# Reshaping a nanobody against an archaeal DUF302 protein

The nanobody in this study covered a surface made mostly of β-strands and adjoining loops on an archaeal DUF302 domain-containing protein. The patch offered exposed backbone, hydrophobic side chains and several charged groups. All structures and binding outcomes here came from prediction, and none were measured.

Target sequence: MNQSKIFFKETNKSTDEIVKRIKELAKEFGFIVRYNTNMVEEYKTHNVDVRPDMKYRTIMLCIPQKAYNSVISNSKRASLIMPKQISIYKDKDTKKTIISHLMIGSDFLKEVLPDDEMVQKSIPASCKKVVELIKLI

Starting nanobody: EVQLVESGGGLVQPGGSLRLSCAASGYTVSDYRNGWYRQAPGKGREFVAAIFVDGSTSYADSVKGRFTISRDNSKNTVYLQMNSLRAEDTAVYYCAARPSGWYEAQYWGQGTQVTVSS

Backbone model:
Amino acid sequence: MNQSKIFFKETNKSTDEIVKRIKELAKEFGFIVRYNTNMVEEYKTHNVDVRPDMKYRTIMLCIPQKAYNSVISNSKRASLIMPKQISIYKDKDTKKTIISHLMIGSDFLKEVLPDDEMVQKSIPASCKKVVELIKLI
Amino acid sequence: EVQLVESGGGLVQPGGSLRLSCAASGYTVSDYRNGWYRQAPGKGREFVAAIFVDGSTSYADSVKGRFTISRDNSKNTVYLQMNSLRAEDTAVYYCAARPSGWYEAQYWGQGTQVTVSS
Repeated sequence: MNQSKIFFKETNKSTDEIVKRIKELAKEFGFIVRYNTNMVEEYKTHNVDVRPDMKYRTIMLCIPQKAYNSVISNSKRASLIMPKQISIYKDKDTKKTIISHLMIGSDFLKEVLPDDEMVQKSIPASCKKVVELIKLI
Repeated sequence: EVQLVESGGGLVQPGGSLRLSCAASGYTVSDYRNGWYRQAPGKGREFVAAIFVDGSTSYADSVKGRFTISRDNSKNTVYLQMNSLRAEDTAVYYCAARPSGWYEAQYWGQGTQVTVSS
């Protein structure tokens, strides 16, 4: 994929059901779950007055050995290590849960790391794996 | 090219009914999320109803029980049946469509005026 886009899926499942399903699927895809953040709790901790029905989770998936090898081979990639985030957000209007992922395309990577042809291919491929995982939820 | 054309707006008395139509071309209505939004003078555009690819529906609380969204795949048309209309339903109504799977610019119709007054 050349263009960067946000993939999304809408479901009636709760945010908790989806987090559980992502943890199960992560094992099958060879990912670990690095961060599993409840954004509502983060906002409340900082005294943000959150609307009562808000549900918002973020999860980062990682293959640690692959991520490590990538960064040591080119330190400029360090700023790109977080592209495997999944967002899980209850839509205020439709009340459906939206599962989304920013799929980073090769055009963006050519712009920011023009000399790194390997990362221009490998990051879009990793993002595609996350999209494949989301489609199975 | 995706095009959405609303029709069926007009002037109606409180308690009356209207049926809005959104004729779609350039896509198949059953493959997209289709919805209705409305905008009253001086206010932002607000969600009214959506029909999803799987046929499920969602409604804003203010219209639930009074409005029904539907689609007719043979006519490639989305409808909004509006019953028990109230003055606060007065607005320009827009239909909208979004492909499943990827966020892109949502397609919008031109809008149709609905006025509820005695």

Residues are numbered sequentially along each chain, not by an antibody scheme. Each candidate was built on, and compared with, the best design up to that point, called the baseline.

## 1. G101→R and Y103→G

In the binder's CDR3 loop, G101 and Y103 made backbone hydrogen bonds to target F8 and I6, respectively, and Y103 packed against both. Predicted affinity fell sharply with these substitutions, and no reliable complex emerged. Glycine removed a ring and added flexibility, which may have loosened the backbone pairing, although arginine could have contributed.

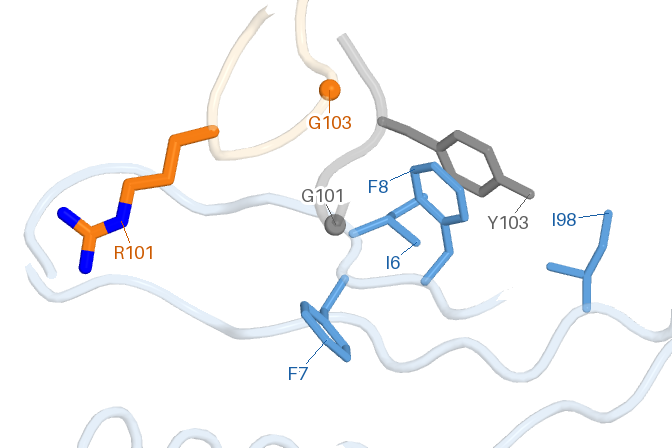
G101→R and Y103→G overlaid on the earlier pose near target I6, F7 and F8, with old side chains gray, new ones orange and target residues blue. Throughout, dashed lines are the polar contacts of just the one model drawn; only those that persist from model to model count as bonds in the text.

## 2. F52→D and Y59→N

In CDR2, F52 rested against target E10, T94 and K96, while Y59 only grazed target D93. The predicted effect was strongly negative. The nanobody could not be placed with confidence, perhaps because aspartate removed a broad packing surface and brought negative charge near E10.

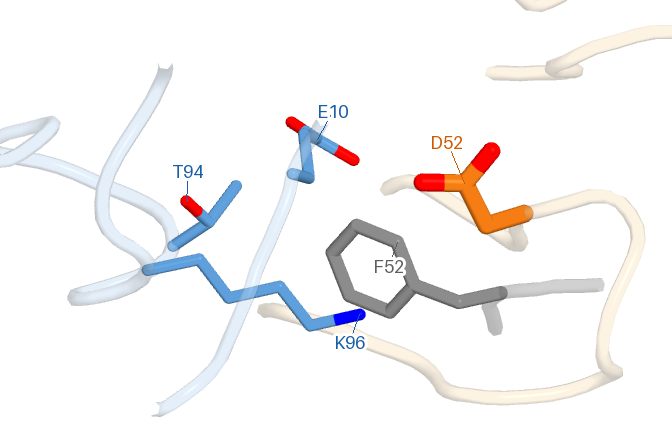
F52→D beside target E10, T94 and K96.

## 3. F52→G and P99→I

This candidate replaced the same F52 ring together with CDR3's P99, which lightly touched target F8. Predicted affinity dropped steeply, leaving no dependable pose. Glycine may have left a gap, and losing proline may have relaxed CDR3, but the two effects could not be separated.

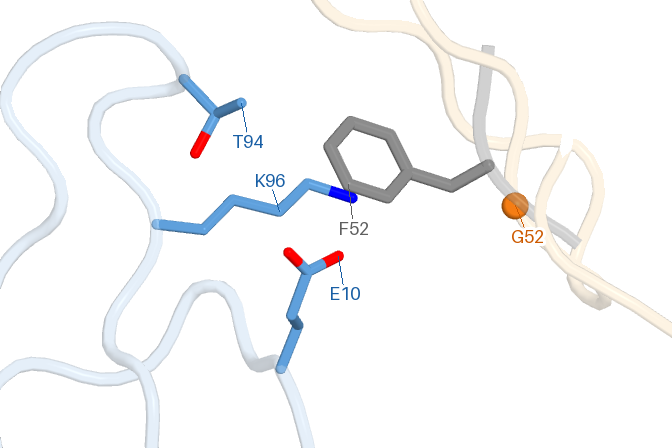
F52→G with target E10, T94 and K96.

## 4. F52→L and Y103→F

Leucine kept position 52 hydrophobic where it faced target E10, T94 and K96, and phenylalanine kept a ring where Y103 met target I6 and F8. The result was a large fall in predicted affinity, with no trustworthy pose. Even conservative substitutions remove something: here the flat ring at 52, the hydroxyl at 103 or both may have mattered.

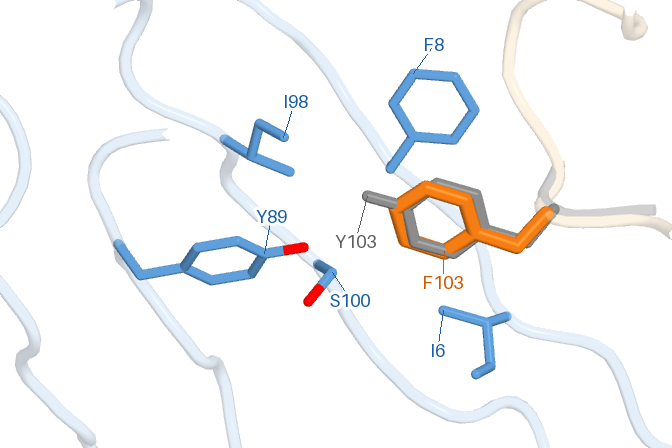
Y103→F among target I6, F8, Y89, I98 and S100.

## 5. F52→S and W102→Y

Alongside F52, this candidate changed W102, whose large ring system lay against target M1, K5, I6, F7 and M103. The pair had a strongly negative predicted effect and yielded no convincing complex. Shrinking aromatic residues in two loops at once probably cost too much packing.

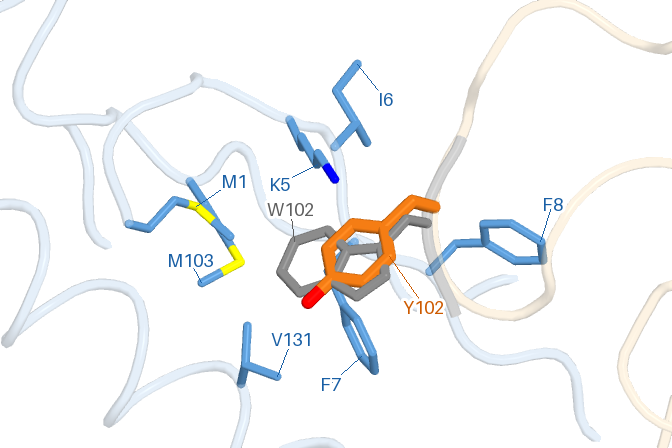
W102→Y near target M1, K5, I6, F7 and M103.

## 6. R33→T and S100→E

Both binder residues made only marginal contact, R33 of CDR1 with target E10 and T94, and S100 of CDR3 with target F8. Predicted affinity rose, and the candidate became the baseline. T33 still brushed E10, and E100 brushed F8, so the contacts did not explain the gain. One possibility is that a less positive binder better suited a patch bearing several lysines.

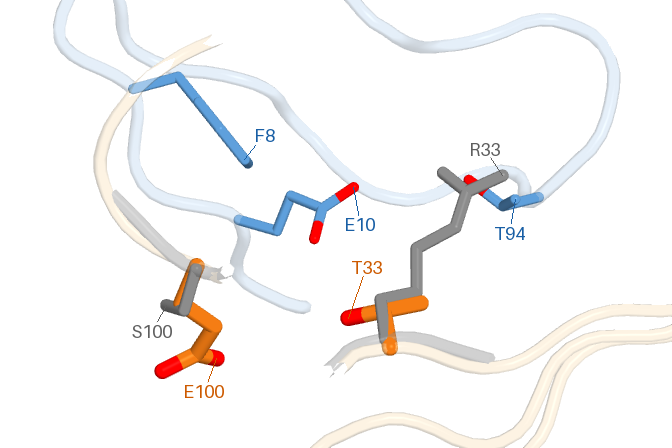
R33→T and S100→E with target F8, E10 and T94.

## 7. G101→L and Y103→A

These substitutions enlarged G101 and shortened Y103, the binder residues paired with the backbone of target F8 and I6. Predicted affinity fell far below the baseline, and the pose became uncertain. Alanine can still form backbone hydrogen bonds, so lost ring packing or crowding by leucine offered a plausible cause.

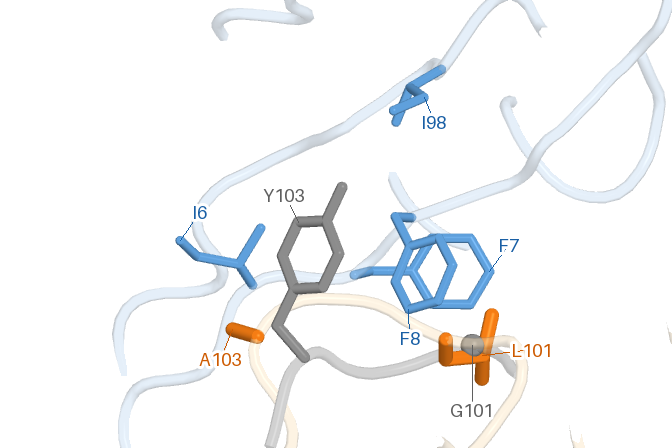
G101→L and Y103→A overlaid on the earlier pose beside target I6, F7 and F8.

## 8. F52→Y and Y59→A

F52, which contacted target E10, T94 and K96, gained a hydroxyl, while Y59, at the fringe of target D93, lost its ring. The predicted effect was negative. Y52 packed against E10 and K96 but no longer T94, A59 still skimmed D93, and binder D61 gained a salt bridge to target K95. That new ion pair apparently did not offset the cost of one or both substitutions.

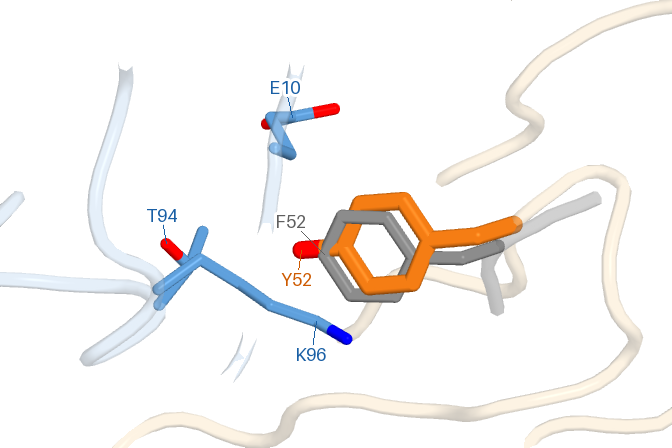
F52→Y next to target E10, T94 and K96.

## 9. F52→Y and S56→D

The same substitution at F52 was now paired with one at its CDR2 neighbour S56, which hydrogen-bonded to target K96. This time predicted affinity rose, and both substitutions joined T33 and E100 in the baseline.

Y52 packed only against K96, while D56 formed a salt bridge with that lysine and a hydrogen bond with target N12. A carboxylate suits such a spot because it can complement a positive charge while accepting a hydrogen bond from an amide. D56 was therefore a plausible source of the gain, though it was never tested alone.

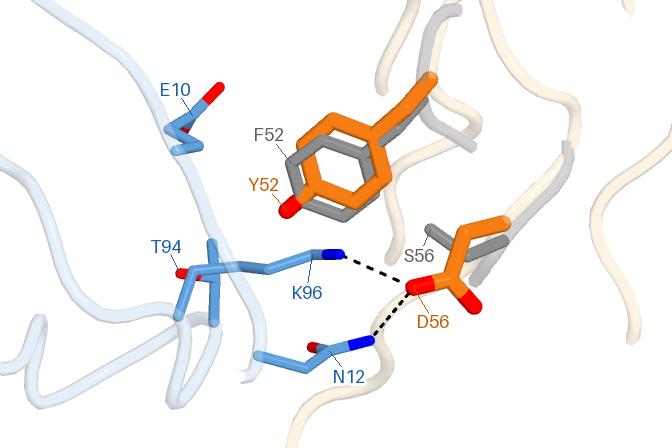
F52→Y and S56→D with target E10, N12, T94 and K96.

## 10. R98→Y and Y103→F

In CDR3, R98 lay against target F8 and formed a salt bridge with target E10, while Y103 covered target I6 and F8. Replacing them brought a steep fall in predicted affinity. Y98 packed against F8 and E10 and hydrogen-bonded to E10, and F103 kept the tyrosine's backbone bond and packing. A neutral hydrogen bond may have been a poor exchange for the salt bridge, but the missing hydroxyl at 103 could also have counted.

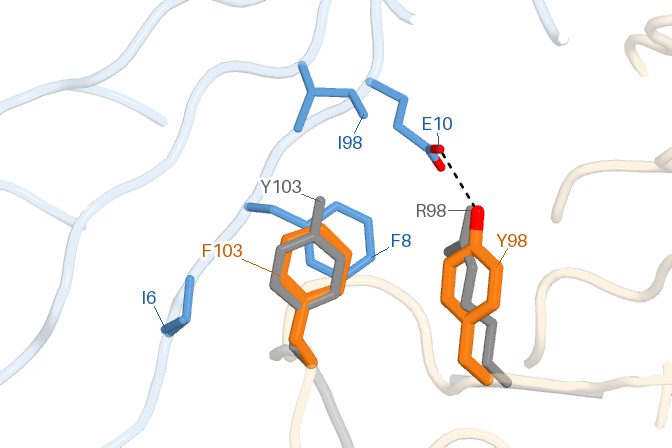
R98→Y and Y103→F near target I6, F8 and E10.

## 11. R98→H and Y103→D

Histidine replaced the arginine that reached target E10, and aspartate replaced the tyrosine lying on target I6 and F8. The predicted effect was severely negative, with no credible pose to inspect. Histidine, shorter and mostly neutral, was unlikely to preserve the salt bridge, and aspartate would have put a charge against hydrophobic side chains.

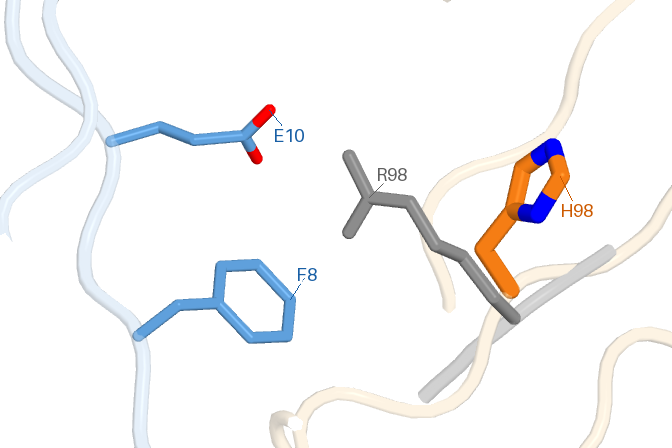
R98→H overlaid on the earlier pose beside target F8 and E10.

## 12. G101→R and W102→F

In the baseline, G101 bonded to the backbone of target F8, and W102 contacted target K5, I6, F7 and M103. Predicted affinity fell. R101 kept the backbone bond and packed against F7 but came close to target K135, while F102 lost contact with I6. Charge repulsion or reduced packing could have been responsible. Because a pose survived with R101, the result also hinted that Y103→G had been the more disruptive change in candidate 1, although the baselines differed.

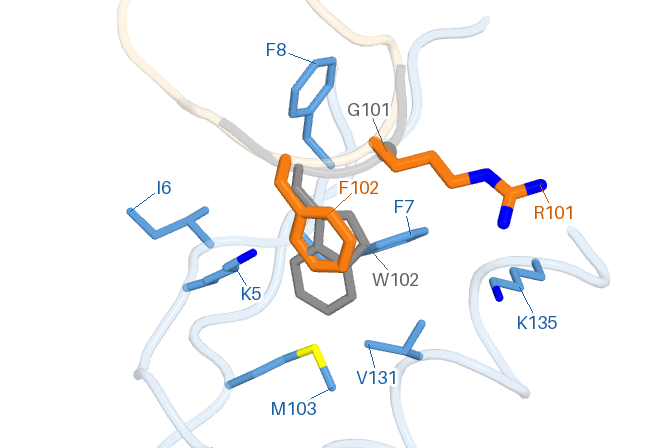
G101→R and W102→F among target K5, I6, F7, F8, M103 and K135.

## 13. G101→S and Y103→K

This candidate put a small polar residue and a long charged one at the binder positions paired with target F8 and I6. Predicted affinity fell heavily, and the complex could not be modelled reliably. Lysine probably could not reproduce the tyrosine's fit, consistent with the large losses whenever Y103 had been replaced, though always alongside another residue.

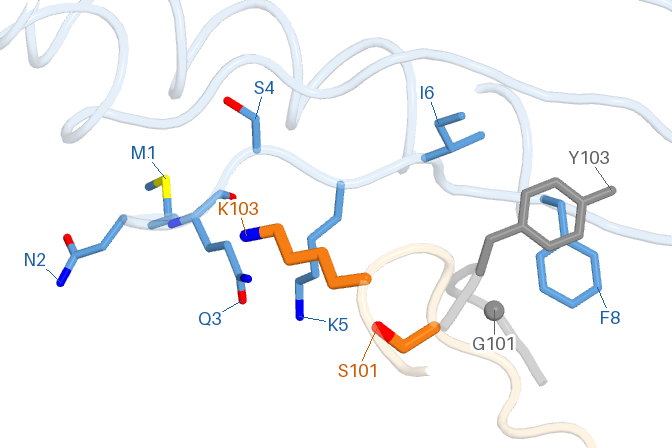
G101→S and Y103→K overlaid on the earlier pose near target K5, I6 and F8.

## 14. Y52→F and S58→L

Y52, resting on target K96, reverted to phenylalanine. Leucine replaced CDR2's S58, which packed against target T94 and hydrogen-bonded to its backbone. Together they had a large negative predicted effect, and no clear pose remained. Since earlier baselines had accommodated F52, suspicion fell on leucine, which added bulk and had no hydroxyl to offer T94.

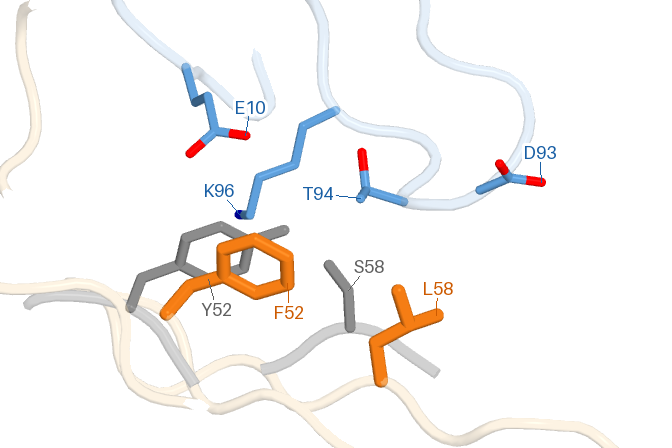
Y52→F and S58→L with target E10, D93, T94 and K96.

## 15. Y52→F and W102→F

The same reversion beside target K96 came with a smaller ring at W102, which contacted target K5, I6, F7 and M103. Predicted affinity was essentially unchanged, and the baseline was retained. F52 regained packing against target E10 and T94, while F102 lost I6 and picked up target M1. Unless opposing effects cancelled, both phenylalanines were tolerated, pointing toward L58 in candidate 14 and R101 in candidate 12 as the likelier liabilities.

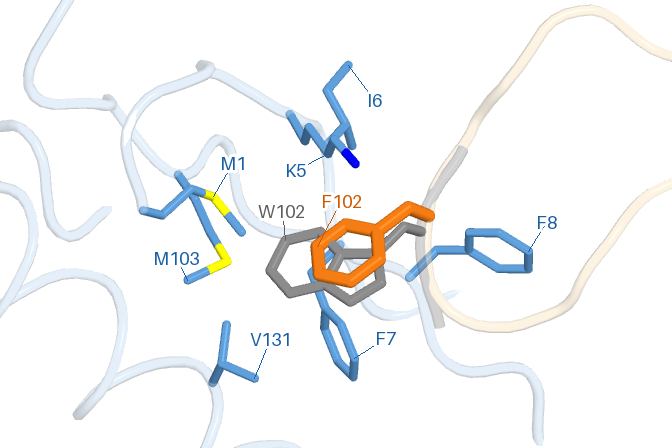
W102→F among target M1, K5, I6, F7 and M103.

## 16. Y32→W, A105→S and Q106→P

Y32 in CDR1 and A105 and Q106 in CDR3 had no consistent contact with the target. The predicted effect was positive, and all three substitutions entered the baseline. The new residues made no lasting contact either, so direct interactions did not explain the rise. Proline may have stiffened CDR3, or tryptophan may have supported the loops, but neither idea was tested separately.

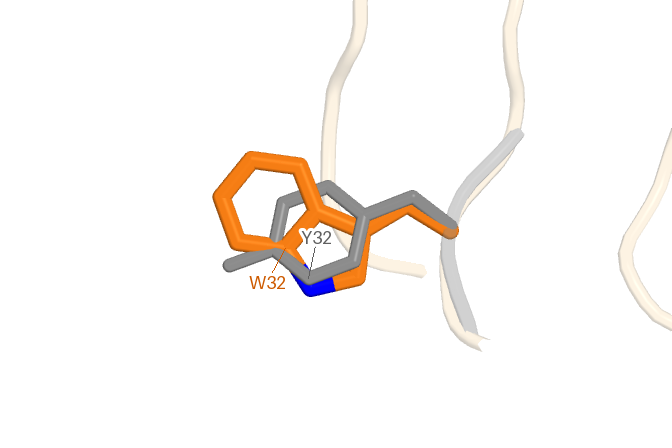
Y32→W, with no target residue near enough to be drawn.

## The final design and what the target wants

Candidate 16 was the best design overall, with predicted affinity far above that of the starting nanobody. It carried Y32→W, R33→T, F52→Y, S56→D, S100→E, A105→S and Q106→P.

Final nanobody: EVQLVESGGGLVQPGGSLRLSCAASGYTVSDWTNGWYRQAPGKGREFVAAIYVDGDTSYADSVKGRFTISRDNSKNTVYLQMNSLRAEDTAVYYCAARPEGWYESPYWGQGTQVTVSS

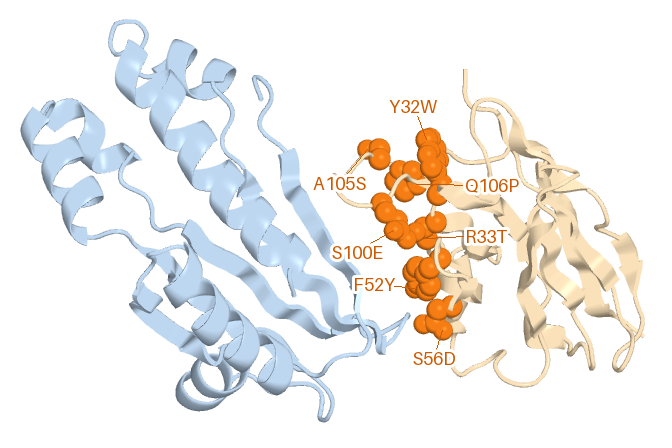
The final complex, with the target pale blue, the binder pale orange and side chains that differ from the start shown as orange spheres.

The predictions favored a CDR3 that paired with the target's backbone at F8 and I6, using glycine at binder position 101 and tyrosine at 103. Between them, position 102 suited tryptophan, or apparently phenylalanine, against target K5, F7 and M103. Arginine at 98 supplied both packing against target F8 and a charge partner for target E10.

In CDR2, they favored tyrosine or phenylalanine at 52, aspartate at 56 beside target K96 and N12, and a small hydrogen-bonding serine at 58 against target T94. Framework residue F47 packed against target D93 and T94 but was never varied.

Because substitutions came in groups, these preferences remained inferences. The predictions argued against replacing binder R98 or Y103, removing the ring at 52, adding bulk at 58, or placing positive charge at 101 near target K135. They favored preserving that core while adding complementary charge beside it and exploring loop positions with little direct contact.